Scientist: The target is a DUF2188 domain-containing protein from Alphaproteobacteria, and the sequence may be one domain of it. Target sequence: MDGSPTKSRYYVVYDDGAWMIQCDGENSEPYMYRNDAFRDAVALAHLDGRNGRLADVIVQSEDDLFRPGWDSTRDSYPPPLVPEH
The binder is a nanobody. Starting sequence: QVQLQESGGGLVMTGGSLRLSCAVSGRTDSVHVLAWFRQAPGKEREFVSGMIVKATFTYSADSVKDRFTISRDKTKNTVYLQMNSLKPEDTAVYYCAASVRQSPNDLYDPDRYDYWGQGTQVTVSS

In silico complex, binder last:
Amino acid sequence: MDGSPTKSRYYVVYDDGAWMIQCDGENSEPYMYRNDAFRDAVALAHLDGRNGRLADVIVQSEDDLFRPGWDSTRDSYPPPLVPEH
Amino acid sequence: QVQLQESGGGLVMTGGSLRLSCAVSGRTDSVHVLAWFRQAPGKEREFVSGMIVKATFTYSADSVKDRFTISRDKTKNTVYLQMNSLKPEDTAVYYCAASVRQSPNDLYDPDRYDYWGQGTQVTVSS
Repeated sequence: MDGSPTKSRYYVVYDDGAWMIQCDGENSEPYMYRNDAFRDAVALAHLDGRNGRLADVIVQSEDDLFRPGWDSTRDSYPPPLVPEH
Repeated sequence: QVQLQESGGGLVMTGGSLRLSCAVSGRTDSVHVLAWFRQAPGKEREFVSGMIVKATFTYSADSVKDRFTISRDKTKNTVYLQMNSLKPEDTAVYYCAASVRQSPNDLYDPDRYDYWGQGTQVTVSS
């Protein structure tokens, strides 16, 4: 392999009353529920994985910390659903 | 309850450009994913380009990634496919497709999509 592929990182973040997906300085439209944003972010990261790019999804928790949510090298598609409280 | 109608196909020379349009009507607020597929004679329907409506990010098949661009006009409920640097192997019927819900199928899979247009022919001559 010539060089390492750059890893695409999708952030699922809460800002100003809504959830959104952020990647490479771009923002999605707002989502009401984190799981909807998460599933769409995983769908995008999975497509990047199909195209030979490493990709992951990082999710903001209720304590405002960011935690790994999905990774193209370790996790399957579709991701498991996690109920929100 | 979603209707899709493609337009803008035609005959174009190698190296030329076309812009396809897909008018989306019906319950447009239920649409989750919009995509373009194509099918050449004797081949299976293949993914070209798509977008998740709420996400601003678009995605395209590697074979067209640097030549084709999907975009959407929300005010007209219309999605476009701008096709540049056309080659004879781009000759196909192009279909607009819509998904109305989350699905375990990935976005390249035609089975993810619930609604389809009738298609518009694109012919690229040498």
Numbering runs straight along each chain, not by an antibody scheme. Where does the binder sit?

Colleague: On a helix and the loops beside it. The target's helix offers Ala43, Leu44 and Leu47 as a greasy strip, with charged Arg39 and Asp40 nearby. On one side are Tyr10, Ile21 and the loop from Cys23 to Tyr31; on the other are Arg50, Asn51, Arg53 and Tyr77. The binder's CDR2 covers the strip and the first loop, its CDR3 reaches towards Arg50, and His32 in CDR1 hydrogen-bonds to the target's Asp40. The structures are computed, and so is every effect we discuss: each reflects how a structure prediction model rates the interface, and no experiment has confirmed any of it.

Scientist: Start with I52F plus S103I, in CDR2 and CDR3. Is this variant predicted to bind the target more strongly?

Colleague: No, it is predicted to bind much more weakly, so the starting design remains the working design. Ile52 packs against the target's Asp40 and Leu44; Phe52 keeps both and adds Ala43. Ser103 only grazes the target's Tyr77, and Ile103 has no steady contact. Asp62 also stops packing on the target's Asn51. Perhaps the bulkier ring fits poorly, but the contacts don't settle it, and the two mutations can't be separated.

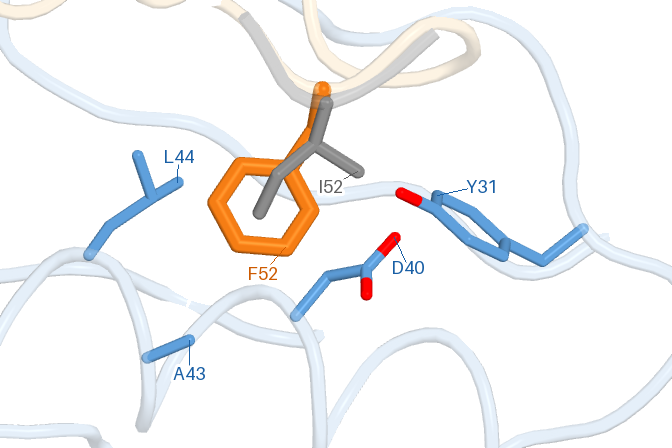
I52F, with the old side chain in gray, the new one in orange, and the target's Tyr31, Asp40, Ala43 and Leu44 in blue. Only one of the repeated predictions is pictured each time, with dashes for its possible hydrogen bonds; some don't hold up in repeat predictions, and the text doesn't count them.

Scientist: Now I52W with A55V, both in CDR2. Is binding better after these, or not?

Colleague: Not; it's predicted to be much worse, and the working design stands. Trp52 hydrogen-bonds to the target's Asp40 and packs on Ala43, Leu44 and Leu47, while Val55 packs on Leu44. Those are gains on paper. But the binder's Phe57 trades the target's Ile21 for Tyr10, and Thr56 swaps its bond to the backbone of Asn27 for one to Glu26. A plausible reading is that the added bulk disturbs the rest of CDR2, though neither mutation is isolated.

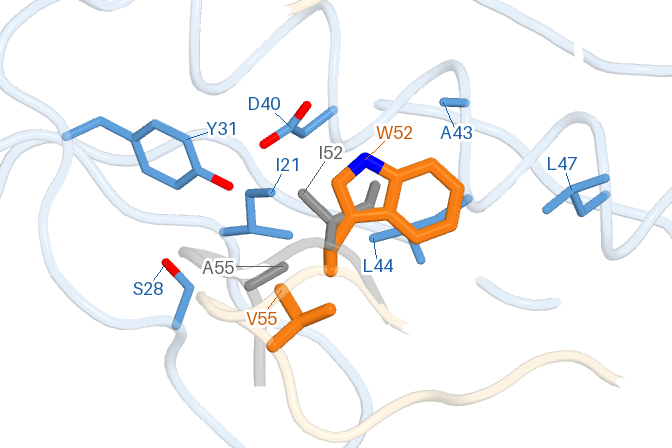
I52W and A55V, beside the target's Ile21, Ser28, Tyr31, Asp40, Ala43, Leu44 and Leu47.

Scientist: Then I52L and D106S, the second in CDR3. After both, how well does this binder bind?

Colleague: Probably less well than before, by prediction, so nothing carries forward. Leu52 keeps the packing on the target's Asp40 and Leu44. Asp106 starts with a salt bridge to the target's Arg50 and a hydrogen bond to His46; Ser106 has neither and only brushes them. Losing a negative charge beside an arginine probably hurts, but I52L may contribute too.

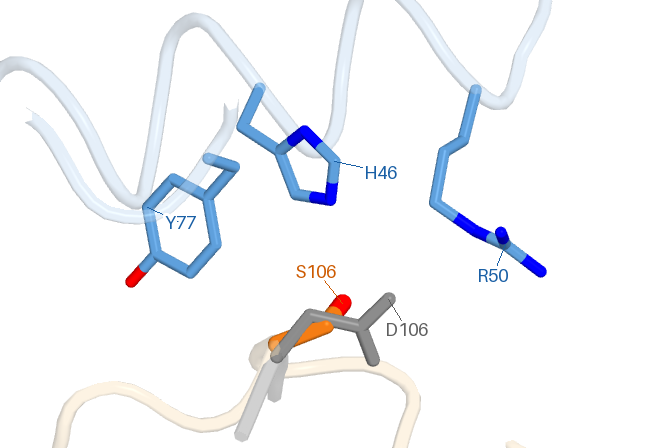
D106S, beside the target's His46, Arg50 and Tyr77.

Scientist: Two more in CDR3: P104G and Y108E. Where does this variant land relative to the working design?

Colleague: Above it, according to the prediction, and it becomes the working design. Tyr108 packs on the target's Leu47 and Arg50 and hydrogen-bonds to Asn51. Glu108 gives up that bond, still packs on Leu47, and forms a salt bridge with Arg50. Pro104 packs on the target's Pro78, while Gly104 touches it only lightly. The new charge pair likely helps, but the pair of mutations shares the credit.

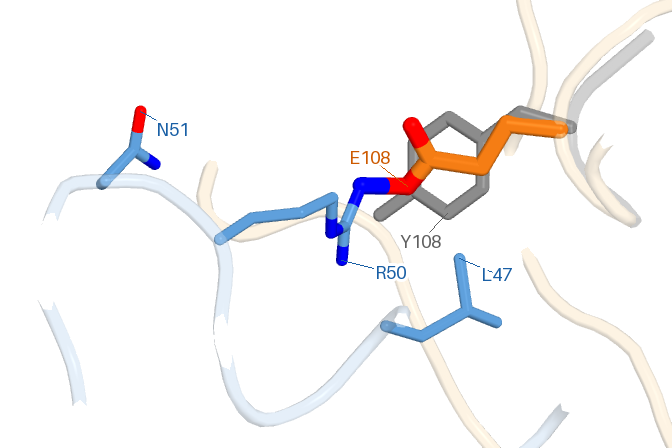
Y108E, beside the target's Leu47, Arg50 and Asn51.

Scientist: With Gly104 and Glu108 in place, take Q102R alone. Is the variant predicted to bind more strongly?

Colleague: No, it's predicted to be comparable, and the working design keeps Gln102. That glutamine lies lightly against the target's Asp36, Arg39 and Asp40. Arg102 gains a salt bridge with Asp36 but puts its positive charge close to Arg39. Attraction and repulsion may roughly cancel.

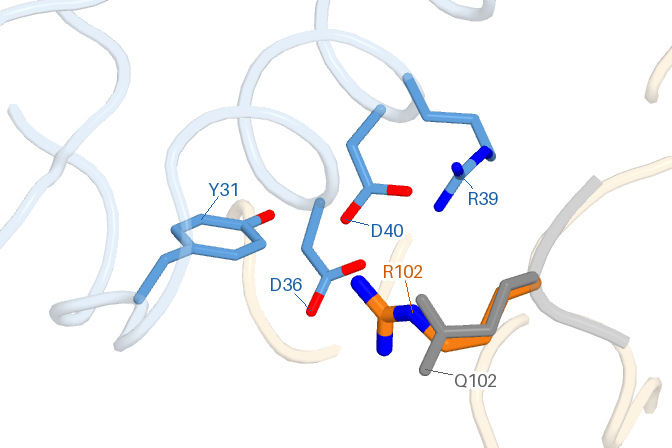
Q102R, beside the target's Tyr31, Asp36, Arg39 and Asp40.

Scientist: Next, A55P in CDR2 together with G104P, which restores the original proline at 104. Is binding better after that, or not?

Colleague: Not. It's predicted to be worse, so Ala55 and Gly104 stay. The binder also settles in a different pose. Ala55 uses its backbone to hydrogen-bond to the target's Tyr31; Pro55 loses that bond and packs on Cys23, Glu26 and Ser28. Pro104 now packs on the target's Asp40, Ala43 and Leu44. With the whole binder shifted, these contacts can't say which proline matters.

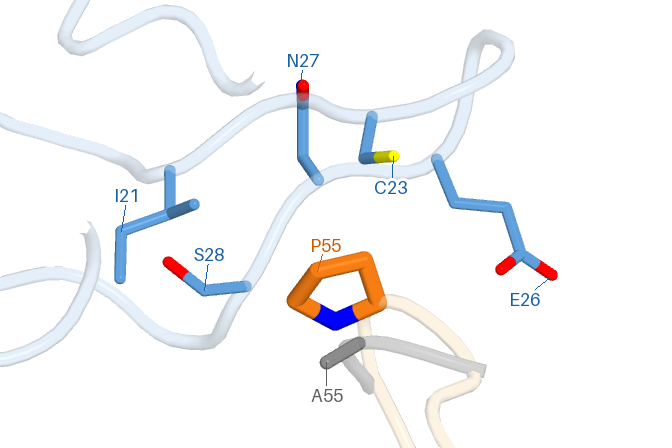
A55P, with the old binder laid onto the new pose, beside the target's Ile21, Cys23, Glu26, Asn27 and Ser28.

Scientist: A single mutation now: E108Q. After it, how well does this binder bind?

Colleague: Less well than before, the prediction says, and Glu108 stays. Gln108 still packs on the target's Leu47, but the salt bridge with Arg50 is gone. Glutamine is nearly the same size as glutamate and carries no charge, so the charge itself probably matters here. Ala55's backbone bond to the target's Tyr31 disappears as well.

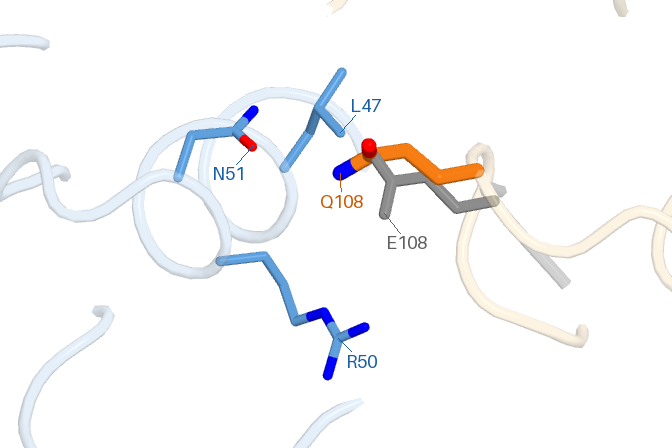
E108Q, beside the target's Leu47, Arg50 and Asn51.

Scientist: And its neighbour, L107M. Where does that variant land relative to the working design?

Colleague: Above it, as modelled, so Met107 joins the working design. Leu107 packs on the target's Ala43 and Leu47; Met107 keeps only Leu47. Around it, Phe57 gains packing on the target's Tyr10 and Asp106 gains packing on Leu47, while Tyr59 lets go of Leu44. Methionine's longer, more flexible chain may let its neighbours settle better, but the contacts give only a partial explanation.

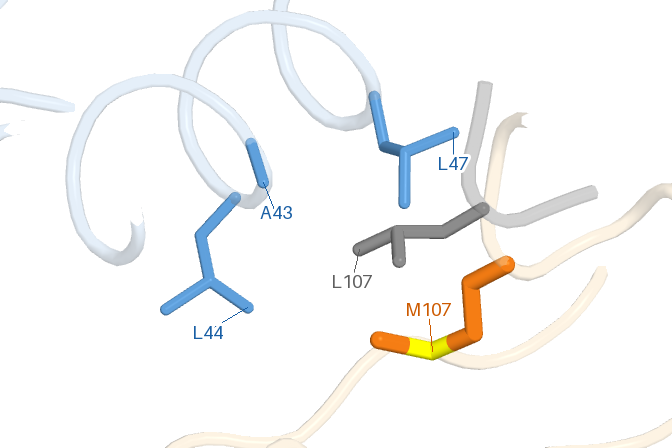
L107M, beside the target's Ala43, Leu44 and Leu47.

Scientist: Back to CDR2 for A55P with T56S. Is this variant predicted to bind the target more strongly?

Colleague: No, the prediction is much weaker binding, and the working design is unchanged. The model can't place this binder on the target with any confidence, so there are no new contacts to trust. At stake are Ala55's backbone bond to the target's Tyr31 and the bond from Thr56 to the backbone of Asn27. Which mutation does the damage is unclear from this pair.

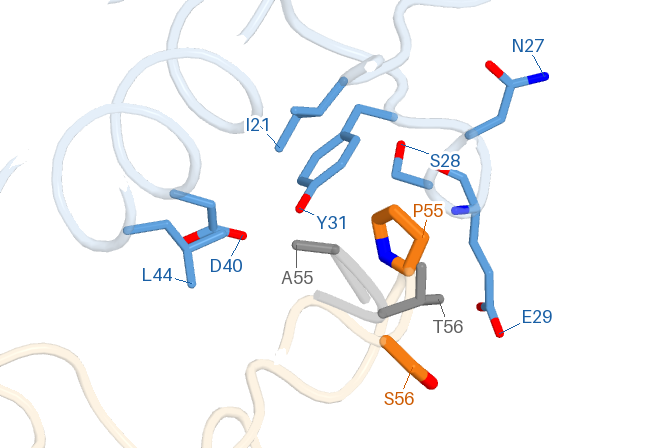
A55P and T56S, with the variant laid onto the earlier design's pose, beside the target's Ile21, Asn27, Ser28, Glu29, Tyr31, Asp40 and Leu44.

Scientist: K54R and Y59M, also in CDR2. Is binding better after these, or not?

Colleague: Not; it's computed to be much worse, and both original residues remain. Arg54 keeps the backbone pairing with the target's Glu29 and the packing on Tyr31, but loses Lys54's side-chain bond to the backbone of Pro30. Met59 still packs on the target's Leu47 and adds Asp48. Arginine keeps the charge but is bulkier than lysine, which may cost that bond. The share due to Y59M is unknown.

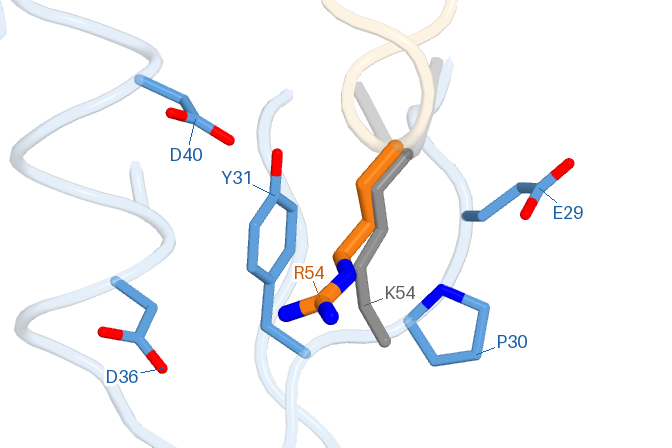
K54R, beside the target's Glu29, Pro30, Tyr31, Asp36 and Asp40.

Scientist: Try F57L with Y59I, replacing two aromatic residues. After both, how well does this binder bind?

Colleague: Much less well than before, by prediction, so both aromatics stay. Phe57 packs broadly, on the target's Tyr10, Ile21, Gln22, Cys23, Glu26 and Leu44. Leu57 keeps only Tyr10 and Leu44. Ile59 holds on to Leu47, as Tyr59 does. The smaller side chain at 57 likely leaves part of the pocket unfilled, though Y59I may add to the loss.

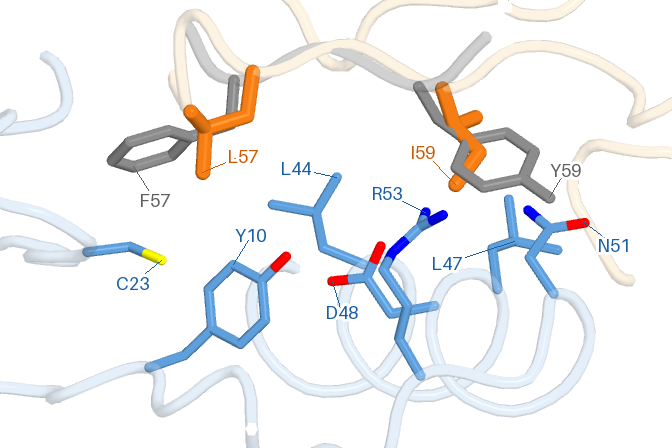
F57L and Y59I, beside the target's Tyr10, Cys23, Leu44, Leu47, Asp48, Asn51 and Arg53.

Scientist: Now two lysines in CDR3: Q102K and E108K. Where does the variant land relative to the working design?

Colleague: Far below it, in the prediction, and neither lysine is kept. Lys102 gains a salt bridge with the target's Asp36. Lys108 still packs on Leu47 and finds a hydrogen bond to Asn51, but Glu108's salt bridge with Arg50 is lost. A positive charge facing an arginine is probably the problem, since Q102R alone made little difference in an earlier background. That is a comparison, not proof.

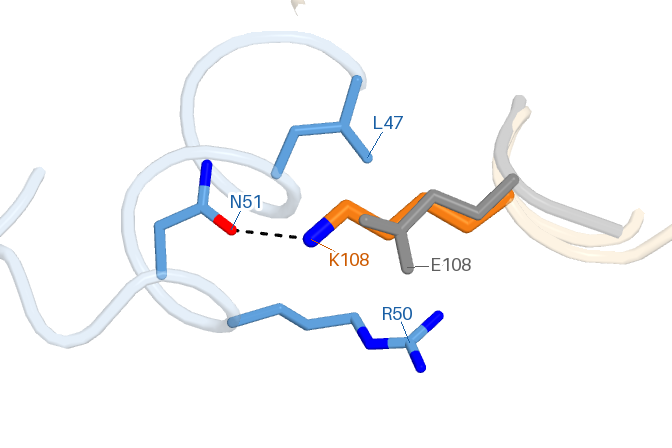
E108K, beside the target's Leu47, Arg50 and Asn51.

Scientist: I52N and K54N next, putting asparagine at two CDR2 positions. Is this variant predicted to bind more strongly?

Colleague: No, much more weakly by prediction, and the working design holds. Again the model finds no placement it trusts. Ile52 had packed on the target's Asp40 and Leu44, and Lys54 had bonded to the backbone of Pro30 and packed on Tyr31. Asparagine is polar where Ile52 is greasy, and shorter and uncharged where Lys54 is long and positive, so either swap could plausibly hurt.

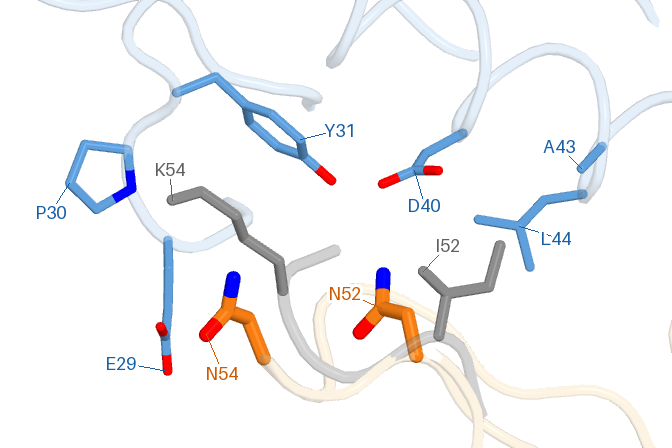
K54N and I52N, with the variant laid onto the earlier design's pose, beside the target's Glu29, Pro30, Tyr31, Asp40, Ala43 and Leu44.

Scientist: What about A55P by itself? Is binding better after it, or not?

Colleague: Not. It's predicted to be far worse, so Ala55 stays. This isolates the proline, and it alone is enough to cost the model its confidence in the pose. Ala55 holds the target's Tyr31 through its backbone, and proline's rigid ring, closed onto its own backbone, probably can't serve there.

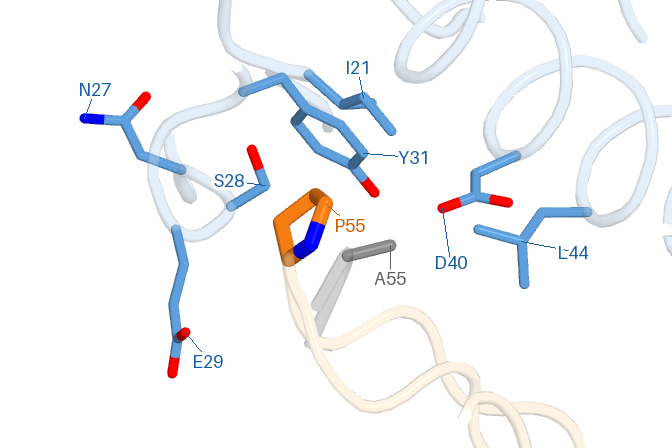
A55P, with the variant laid onto the earlier design's pose, beside the target's Ile21, Asn27, Ser28, Glu29, Tyr31, Asp40 and Leu44.

Scientist: H32Q in CDR1 and F57N in CDR2. After these, how well does this binder bind?

Colleague: Much less well than before, as predicted, and His32 and Phe57 remain. Gln32 has no steady contact, so His32's hydrogen bond to the target's Asp40 is lost. Asn57 bonds to the target's Tyr10 and packs on Leu44, but gives up the rest of Phe57's broad packing. A small polar side chain is likely a poor replacement for an aromatic ring here, with H32Q a possible second cause.

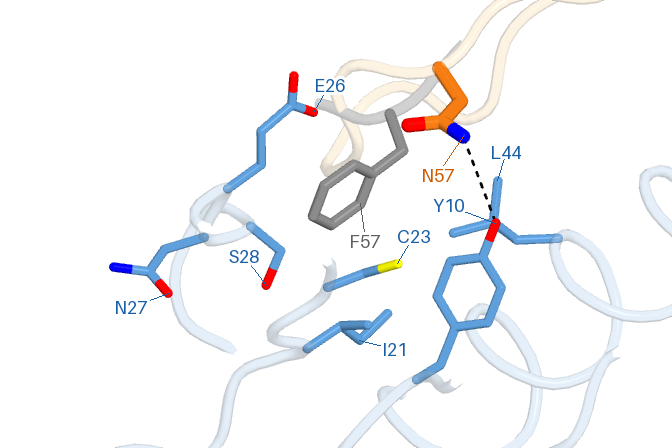
F57N, beside the target's Tyr10, Ile21, Cys23, Glu26, Asn27, Ser28 and Leu44.

Scientist: S103A and D106E, both in CDR3. Where does this variant land relative to the working design?

Colleague: Far below it, by prediction, so both mutations are dropped. Yet Glu106 looks busy: it keeps the hydrogen bond to the target's His46, packs on His46, Arg50 and Tyr77, and forms a salt bridge with Arg50. Ala103 loses only a light touch on Arg39, and Phe57 loses Tyr10. The contacts don't explain so large a drop.

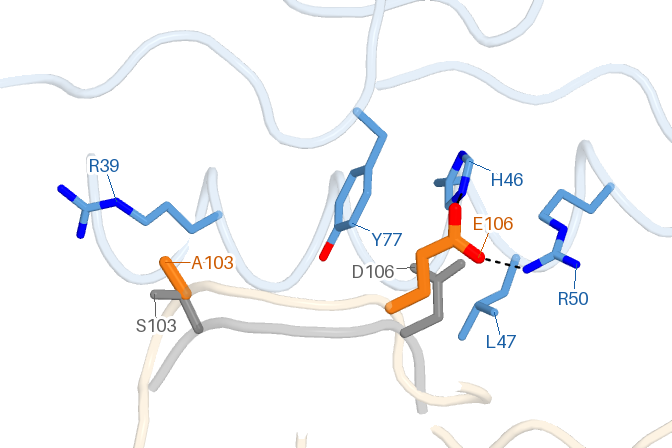
D106E and S103A, beside the target's Arg39, His46, Leu47, Arg50 and Tyr77.

Scientist: A55S in CDR2 with N105G in CDR3. Is the variant predicted to bind the target more strongly?

Colleague: Yes, it's predicted to bind more strongly, and it becomes the working design. Ser55 keeps the backbone bond to the target's Tyr31. Asn105 had no steady contact; Gly105 makes a backbone hydrogen bond to the target's Tyr77. Glycine's flexibility may allow that. There are costs: Asp106 loses its bond to His46, and Glu108 no longer packs on Leu47. The two mutations aren't separated.

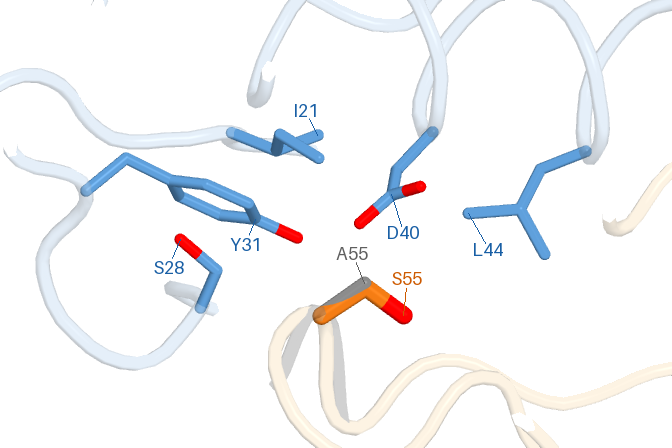
A55S, beside the target's Ile21, Ser28, Tyr31, Asp40 and Leu44.

Scientist: On that design, T56V. Is binding better after it, or not?

Colleague: Not better; the prediction is essentially unchanged, so Thr56 stays. Val56 can't make Thr56's side-chain bond to the backbone of the target's Asn27, but it packs on Ser28 instead. That packing may make up for the lost bond.

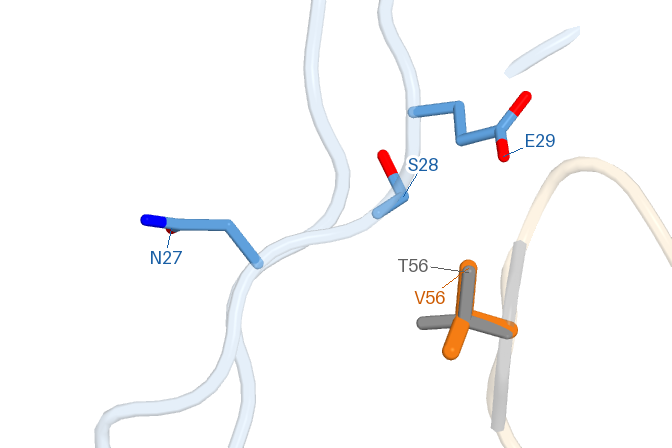
T56V, beside the target's Asn27, Ser28 and Glu29.

Scientist: So which design comes out best overall?

Colleague: The one carrying A55S, P104G, N105G, L107M and Y108E, predicted to bind far better than the start. Final sequence: QVQLQESGGGLVMTGGSLRLSCAVSGRTDSVHVLAWFRQAPGKEREFVSGMIVKSTFTYSADSVKDRFTISRDKTKNTVYLQMNSLKPEDTAVYYCAASVRQSGGDMEDPDRYDYWGQGTQVTVSS

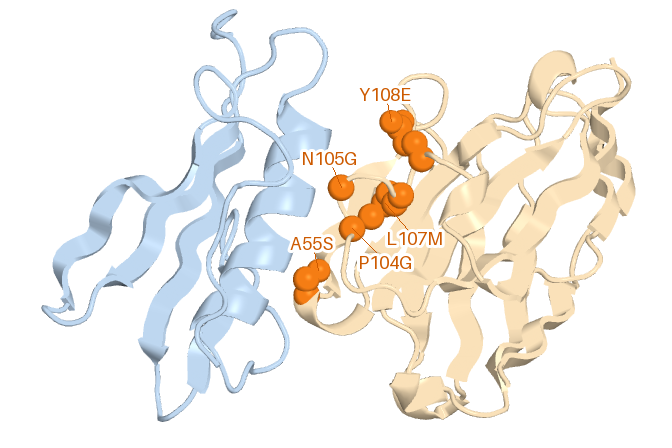
The whole final complex, with the target in pale blue, the binder in pale orange, and the side chains that differ from the start as orange spheres.

Scientist: What does this target want from a binder, then?

Colleague: The predictions favor a snug CDR2 over the helix and first loop, and a negatively charged CDR3 near Arg50.

At 57, they favor phenylalanine, whose ring packs across the target's Tyr10, Ile21, Cys23 and Leu44; leucine and asparagine both fare far worse, each with a partner mutation. At 52, isoleucine outlasts phenylalanine, tryptophan, leucine and asparagine, though always in pairs. Lys54 looks worth keeping for the target's Pro30 and Tyr31, with the same caution. At 55, keep something small, alanine or serine, and avoid proline, which fails even alone. Position 56 is forgiving: threonine and valine come out level.

Scientist: And CDR3?

Colleague: At 108, favor glutamate for the target's Arg50. Losing the charge hurts on its own, and lysine fares far worse alongside Q102K. Methionine at 107 is favored over leucine. Glycines at 104 and 105 appear in the best design, but their separate value is untested. Asp106 is best left alone: serine and even glutamate do worse in pairs, the latter without a clear reason. At 102, glutamine or arginine will do.

Scientist: So more contacts don't guarantee a better design?

Colleague: Not in these predictions. I52W and D106E both come with added contacts, and both variants drop sharply. Fit and matched charge seem a better guide than the number of contacts.